Target, a nucleotidyl transferase domain-containing protein from Amphimedon queenslandica (possibly one domain of it): MEANRMIGQHSSSFMLDSGTSGQGIKSSAISGDSVVDESTQLSDKVSVKRSMIGRHCVIGEKVKVINSVIMDHVVIGESCTIQNSILCNQVRLEEKATLKDCTVGPRVTINSKAEHKGELLVEDSELDF

Starting binder, a nanobody (VHH): QVQLQESGGGLVQPGGSLRLSCTASESSVRIKNMGWYRQISGKERELVARINSETGRTDYSDSVKGRFTITRDNTKNTVYLQMNSLKRGDTAVYYCNAVIVENGIKRLIWGQGTQVTVSS

Predicted starting complex, target first:
């Protein structure tokens, strides 16, 4: 629970900016049931609900993360939506990608505007039979 | 987007036969393998049969060996499951899956499932 207080929706001392009425409105929202590592960079208008975001991630503007686990060193381009998904270490999502009910293996890059639902996505050397 | 379309499920008496089919909706994707899994009520989804689309190698669960046969038609991206000598224990929802490759990424995708009921 302490990590939520460091970044979460109530980290007002941590998330203090010039304020909405002062022209700069805090536009990122982290729910109290979410954990975001302090080393991770969140851009404007990011929404994080019921999710865990690990170390050294970079989260672009307008990204929504819902009921998801994002591991370490993940880069998410602007306007992505991640729901009910797991993103492993070093995953990269290009802008405007949408993932629902997916598991993305390490070092995978998801292309711009891609939409995936209910999939496991891994590097080509995986899932051999 | 690639989608799997299943057909062929239904009601059959013990000892009867059914043939399931599953077709991938996109002809341009490379399919590594396709297969059938089933979920018996109250249990986890389990492998039934799978076929490597490139080599033709097959793999069957012990419970279906000798009774079920998986075959493929690569020109139509279709896999078939011939189910003979059906038993009440084969009653389940049968799901098709496929492993496809696109842009260096393997994706495991699933169909919606088709019910097979073995009952007198």
């Amino acid at each position: 629970m302490e990590a939520n207080r460091m970044i979460g929706q109530h980290s007002s001392s941590f998330m203090l900016d010039s304020g909405t009425s002062g022209q700069g409105i805090k536009s990122s929202a982290i729910s109290g049931d979410s954990v975001v590592d302090e080393s991770t960079q969140l851009s404007d208008k990011v929404s994080v609900k019921r999710s865990m975001i690990g170390r050294h991630c970079v989260i672009g503007e307008k990204v929504k993360v819902i009921n998801s686990v994002i591991m370490d060193h993940v880069v998410i381009g602007e306007s992505c939506t991640i729901q009910n998904s797991i993103l492993c270490n070093q995953v990269r999502l290009e802008e405007k990608a949408t993932l629902k009910d997916c598991t993305v293996g390490p070092r995978v890059t998801i292309n711009s505007k891609a939409e995936h639902k209910g999939e496991l996505l891994v590097e080509d050397s995986e899932l051999d039979f | 987007q690639v989608q799997l379309q299943e057909s062929g499920g239904g009601l059959v008496q013990p000892g009867g036969s059914l043939r399931l089919s599953c077709t991938a909706s996109e002809s341009s994707v490379r399919i590594k393998n396709m297969g059938w899994y089933r979920q018996i009520s109250g249990k986890e989804r389990e492998l039934v049969a799978r076929i490597n689309s490139e080599t033709g190698r097959t793999d069957y669960s012990d419970s279906v060996k000798g009774r079920f046969t998986i075959t493929r038609d690569n020109t139509k991206n279709t896999v078939y499951l011939q189910m003979n000598s059906l038993k009440r224990g084969d009653t389940a929802v049968y799901y098709c899956n496929a492993v496809i490759v696109e842009n260096g990424i393997k994706r495991l995708i699933w169909g919606q499932g088709t019910q097979v009921t073995v009952s007198s």

The site lies toward the target's C-terminus, where short strands lead into an acidic tail ending in F129. The binder's CDR3 runs alongside target L120 to D124, pairing backbone with backbone, while CDR1 and CDR2 gather around F129. Numbering is sequential along each chain and follows no antibody scheme. All structures and binding outcomes here are computed rather than measured. Each variant is made from the parent, meaning the best design so far.

The first change is N33L, at a CDR1 asparagine that rests against target F129. The variant ranks far worse, and no reliable complex is predicted. Leucine might seem a natural partner for a phenyl ring, so the result suggests that the polar amide or compact shape of asparagine matters here.

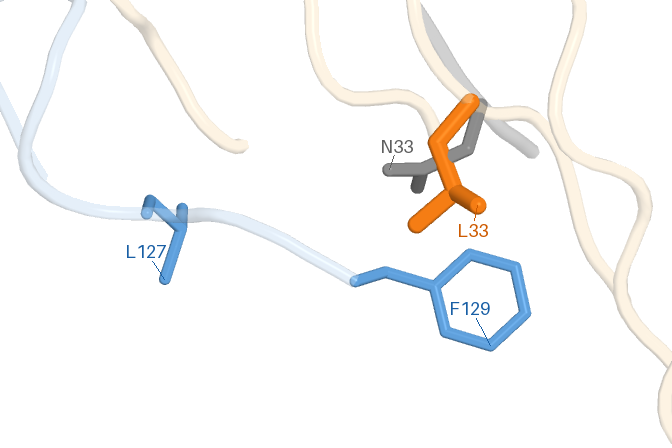
N33L is shown near target L127 and F129, with the old side chain gray, the new one orange and target residues blue. In every panel, a dashed line is a polar contact in that particular model; only those that persist from model to model count as bonds in the text.

K106G removes a CDR3 side chain that lies along target D124, E126 and L127 and forms a salt bridge with D128. This lysine also hydrogen-bonds to the backbone of D124 and E126, and pairs its own backbone with V122. Predicted affinity is much lower. The binder's placement becomes uncertain, plausibly because glycine offers the acidic tail neither reach nor charge.

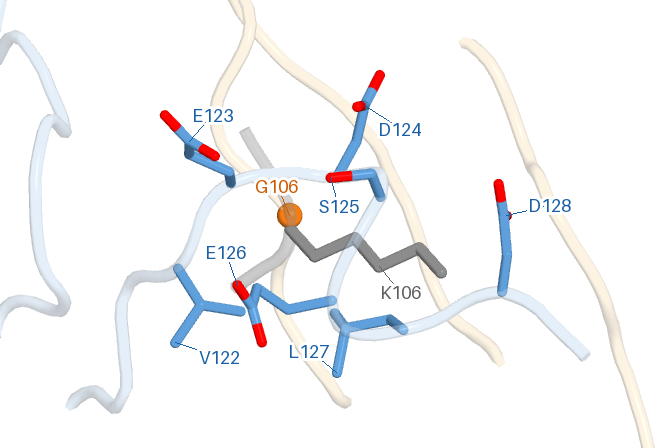
K106G is shown beside target V122 through D128.

K106Y puts an aromatic ring in place of the same lysine, the partner of target D128. This change is predicted to be very harmful, and it leaves no dependable pose. Since both a large and a minimal residue fall short, the likely requirement is a positive charge on a flexible chain.

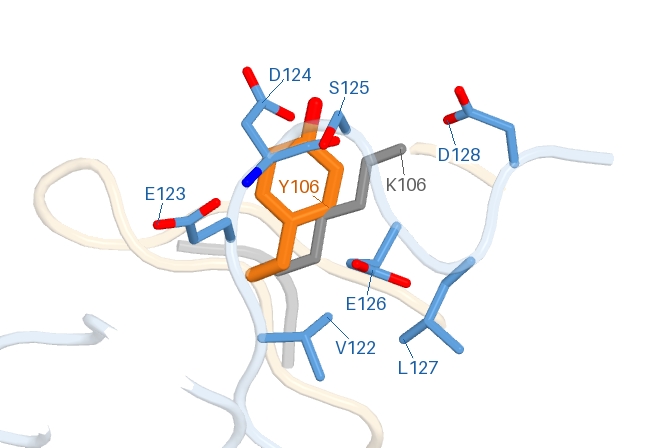
K106Y is laid onto the parent's pose, beside target V122 through D128.

In I109P, proline replaces a CDR3 isoleucine that touches target E119. The variant ranks far worse and has no clear binding mode. Proline restricts the backbone and lacks an amide hydrogen, so it may distort the adjoining segment that pairs with the target.

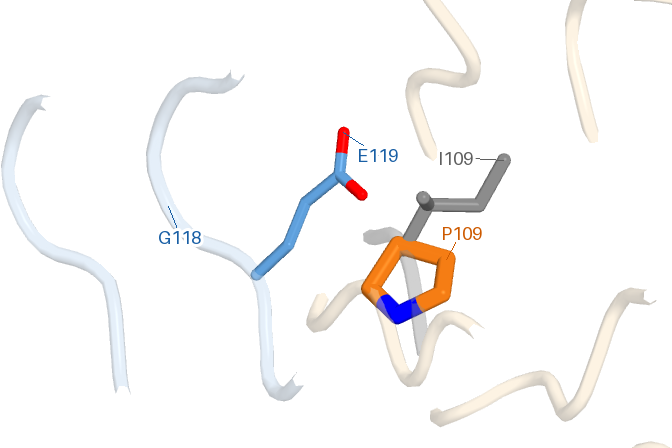
I109P is shown with target G118 and E119.

K106W/L108S alters both the tail-binding lysine and a leucine that meets target L120 through side-chain packing and a backbone hydrogen bond. The pair is predicted to diminish binding sharply, with no trustworthy complex to inspect. Losing the lysine could be explanation enough, so this variant cannot reveal the serine's share.

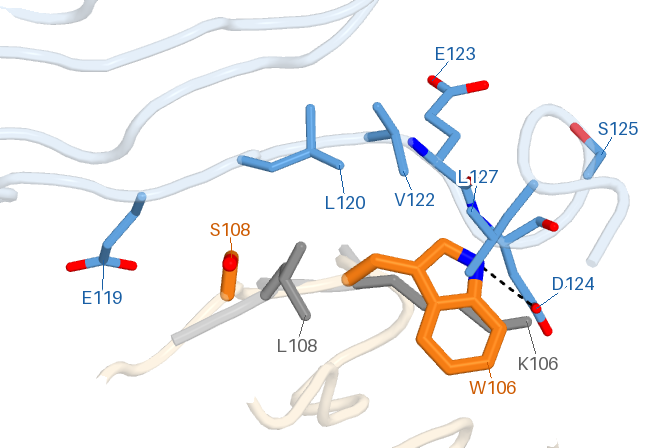
K106W/L108S is shown with target residues including L120, V122, D124 and L127.

R30H changes a CDR1 arginine that has no consistent contact with the target. It is predicted to be harmless but brings no gain, and the parent stays. Histidine finds no lasting partner either.

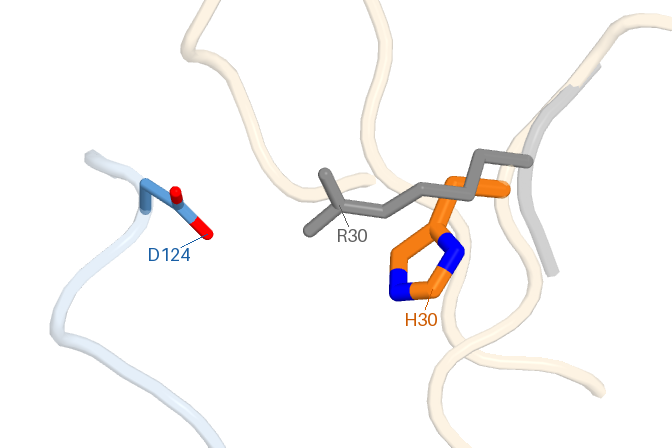
R30H is shown with target D124.

I105G/L108F removes an isoleucine side chain that sits against target V108 and L121, and enlarges the leucine beside target L120. Predicted affinity is lower, and the pose is unresolved. Lost hydrophobic packing at 105 or crowding at 108 could each contribute.

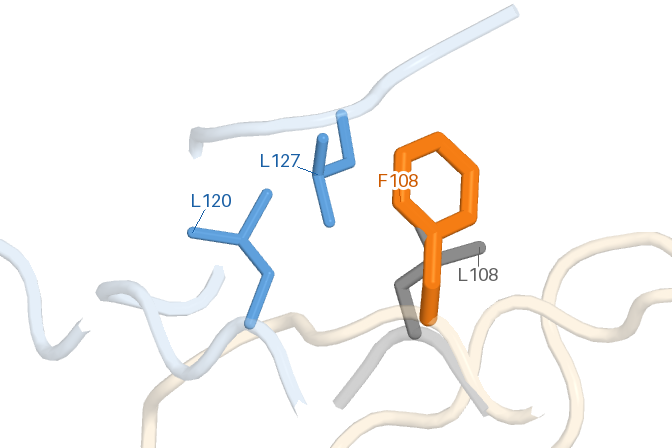
L108F, from I105G/L108F, is laid onto the parent's pose near target L120 and L127.

R30K returns to the unengaged CDR1 arginine, this time preserving its charge. The variant ranks about level with the parent and is not kept. Lysine also makes no regular contact, which suggests that position 30 contributes little in this pose.

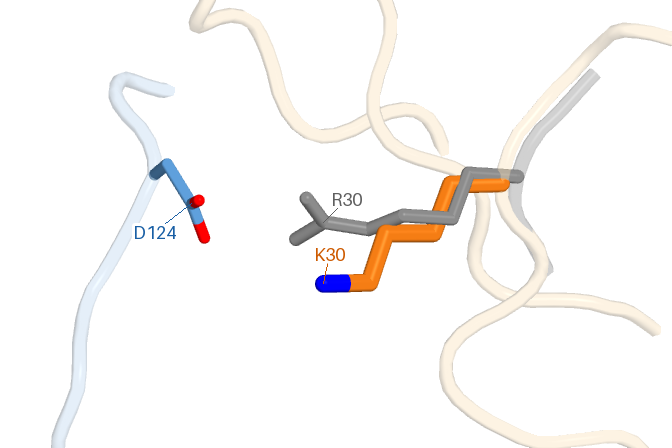
R30K is shown with target D124.

N103G removes a CDR3 side chain that only grazes target N111. The change is predicted to be helpful, and this variant becomes the parent. Glycine has no persistent contact here, so contacts do not explain the gain. It may let the loop turn with less strain.

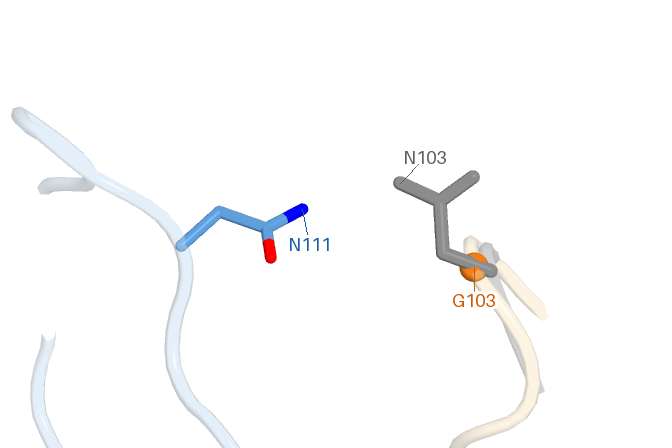
N103G is shown near target N111.

N52R lengthens a CDR2 residue that lies against target F129 and hydrogen-bonds to its backbone. The variant ranks worse. The arginine fails to engage the target, binder R57 and D59 leave F129, and binder V99 leaves L127. Target D124 gains salt bridges to binder R30 and K32 and a contact with V101, but these apparently cannot offset the loosened hold on the end of the tail.

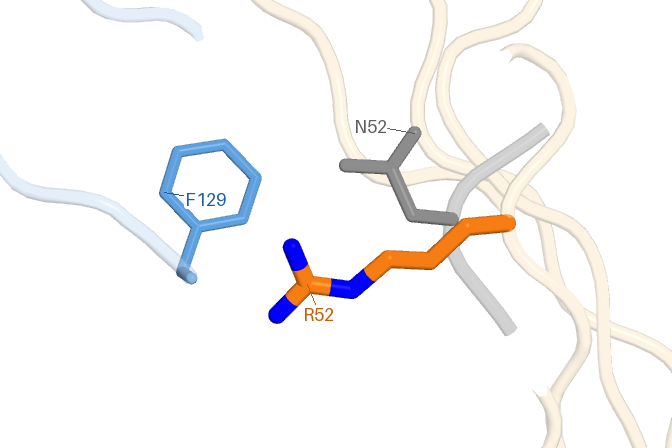
N52R is shown beside target F129.

L108S now appears alone, placing a small polar residue where leucine meets target L120. Predicted affinity is far lower, and no convincing complex emerges. Serine could in principle make the same backbone hydrogen bond, so the leucine's hydrophobic side chain probably helps hold that pairing in place.

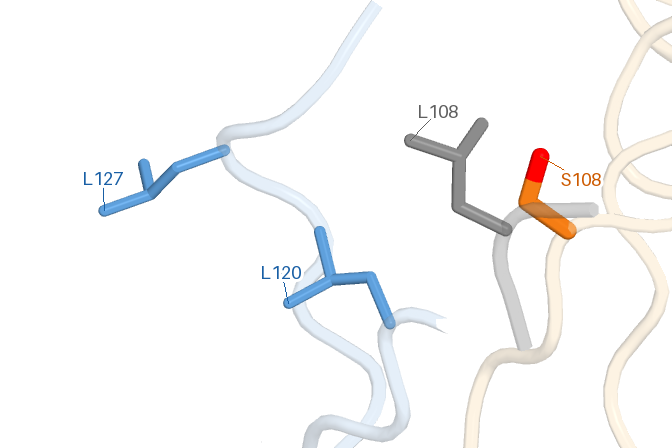
L108S is shown with target L120 and L127.

D59S/L108Y changes a CDR2 aspartate touching target F129 together with the leucine on target L120. The combination is predicted to diminish binding. Both new residues keep their predecessors' contacts, but the surroundings shift. Binder R57 loses F129, V99 loses L127, and K106 loses its hydrogen bond to D124, while V101 and K106 gain packing on target D124 and V122, respectively. A disturbed tail is a possible cause, though neither change can be singled out.

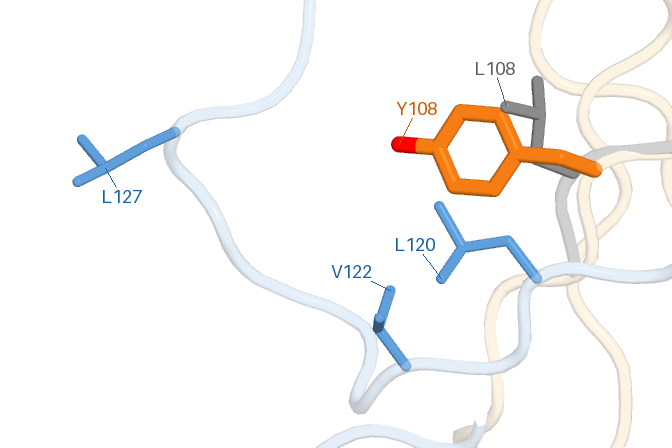
L108Y, from D59S/L108Y, is shown with target L120, V122 and L127.

R50K exchanges one positive residue for another at a CDR2 position that packs against target F129. It is predicted to be strongly harmful. Lysine still touches F129, so the contacts leave the loss unexplained. One possibility is that arginine's flat guanidinium group suits the phenyl ring better than an amine does.

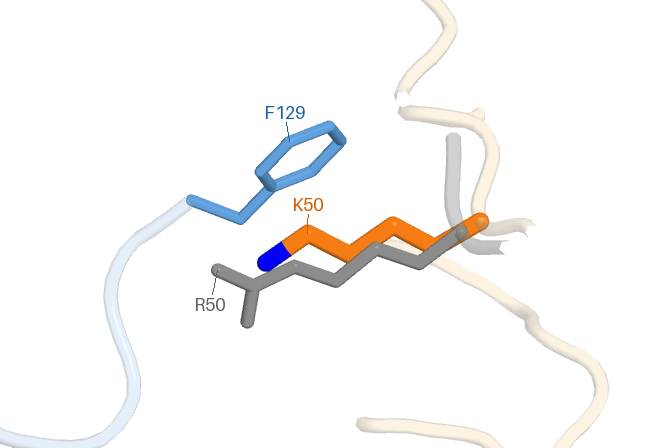
R50K is shown beside target F129.

I105Y introduces a larger, aromatic side chain where isoleucine meets target V108 and L121. Predicted affinity is much higher, and the variant becomes the parent, carrying N103G with it. Tyrosine retains those partners, extends to target T109, I110 and H116, and hydrogen-bonds to H116. The binder's backbone also bonds to target D124 from position 105 and to N111 from G103, although K106 no longer packs against L127. The ring likely fills this partly hydrophobic patch more completely while offering the histidine a polar partner.

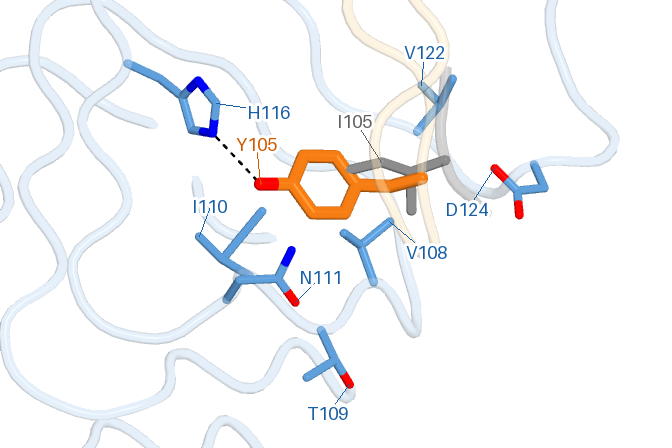
I105Y is shown among target residues including V108, T109, I110, H116 and D124.

N52R is made again in the new parent, where the asparagine still touches target F129 and bonds to its backbone. The variant ranks worse. This time arginine preserves both interactions, but binder R57 again loses contact with F129. In both backgrounds, the longer side chain seems to upset the group of residues around the target's terminus.

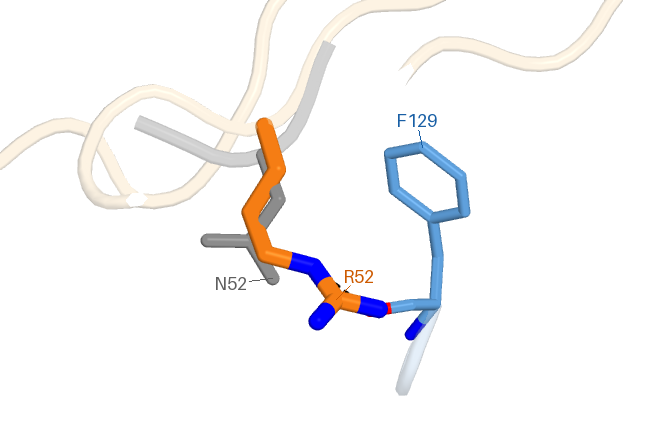
N52R is shown beside target F129.

K32G removes a CDR1 lysine that makes only glancing contact with target D128. The change is predicted to be harmful. Glycine has no stable contact, and so small a difference does not readily account for the result. Longer-range attraction to the acidic tail may be lost, or CDR1 may become too flexible.

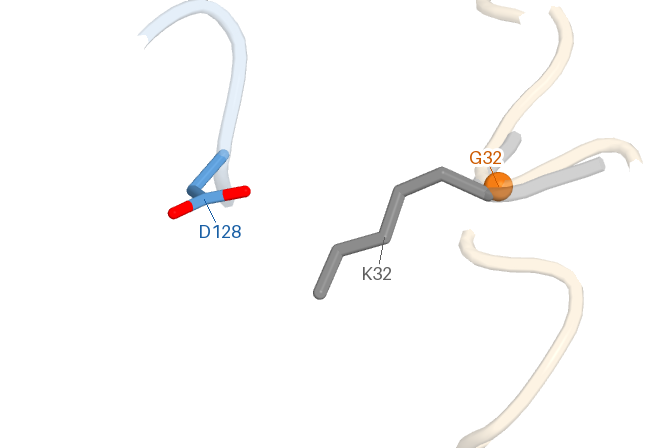
K32G is shown with target D128.

V101A/G104R alters two CDR3 residues. In the parent, the valine has no sustained target contact and the glycine just brushes target D124. The pair is predicted to boost binding, and both changes are kept. R104 forms a salt bridge with target E94, lies against T109 and hydrogen-bonds to N111, which gives up its bond to binder G103. A101 remains unengaged. The new contacts offer a plausible explanation, but neither change is tested alone, so the gain belongs to the pair.

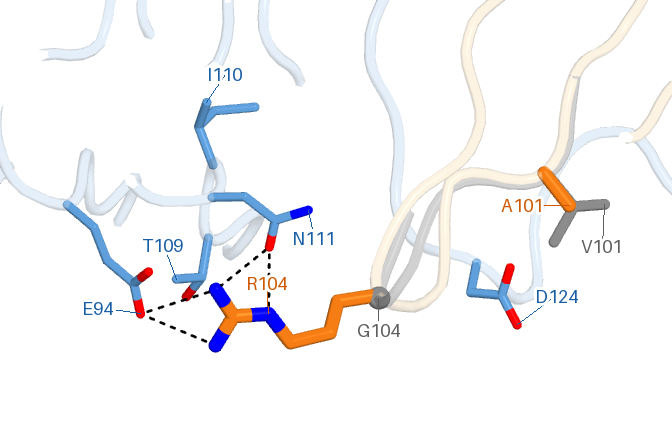
V101A/G104R is shown with target E94, T109, I110, N111 and D124.

The best design overall carries V101A/N103G/G104R/I105Y. It ranks far better than the starting nanobody, and its interface is predicted with confidence.

Final sequence: QVQLQESGGGLVQPGGSLRLSCTASESSVRIKNMGWYRQISGKERELVARINSETGRTDYSDSVKGRFTITRDNTKNTVYLQMNSLKRGDTAVYYCNAVIAEGRYKRLIWGQGTQVTVSS

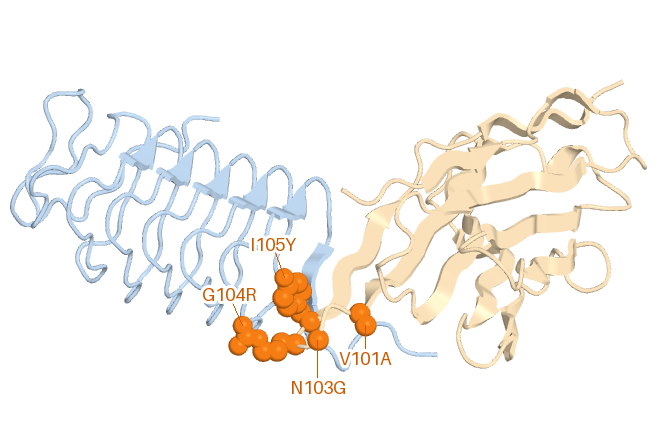
The final complex is shown with the target pale blue, the binder pale orange and the side chains that differ from the start as orange spheres.

The predictions favor a binder whose CDR3 pairs with the target's backbone at L120 and V122 and supports that pairing with well-matched side chains. Binder position 105 does best with tyrosine, which spans the patch around target V108, H116 and L121. Position 106 calls for lysine facing the acidic tail, and 108 for a hydrophobic residue, with leucine the best tried. Binder R107 adds a salt bridge to target E119. Glycine is favored at 103, as is arginine at 104, reaching target E94, when accompanied by alanine at 101.

Around target F129, the predictions favor keeping binder N33, R50 and N52, with R57 packed alongside. Even the conservative R50K is costly there, whereas position 30 tolerates both histidine and lysine. The changes to avoid are those that crowd or reshape the F129 site, remove the lysines at 32 or 106, make 108 small and polar, or put proline at 109 beside the paired backbone.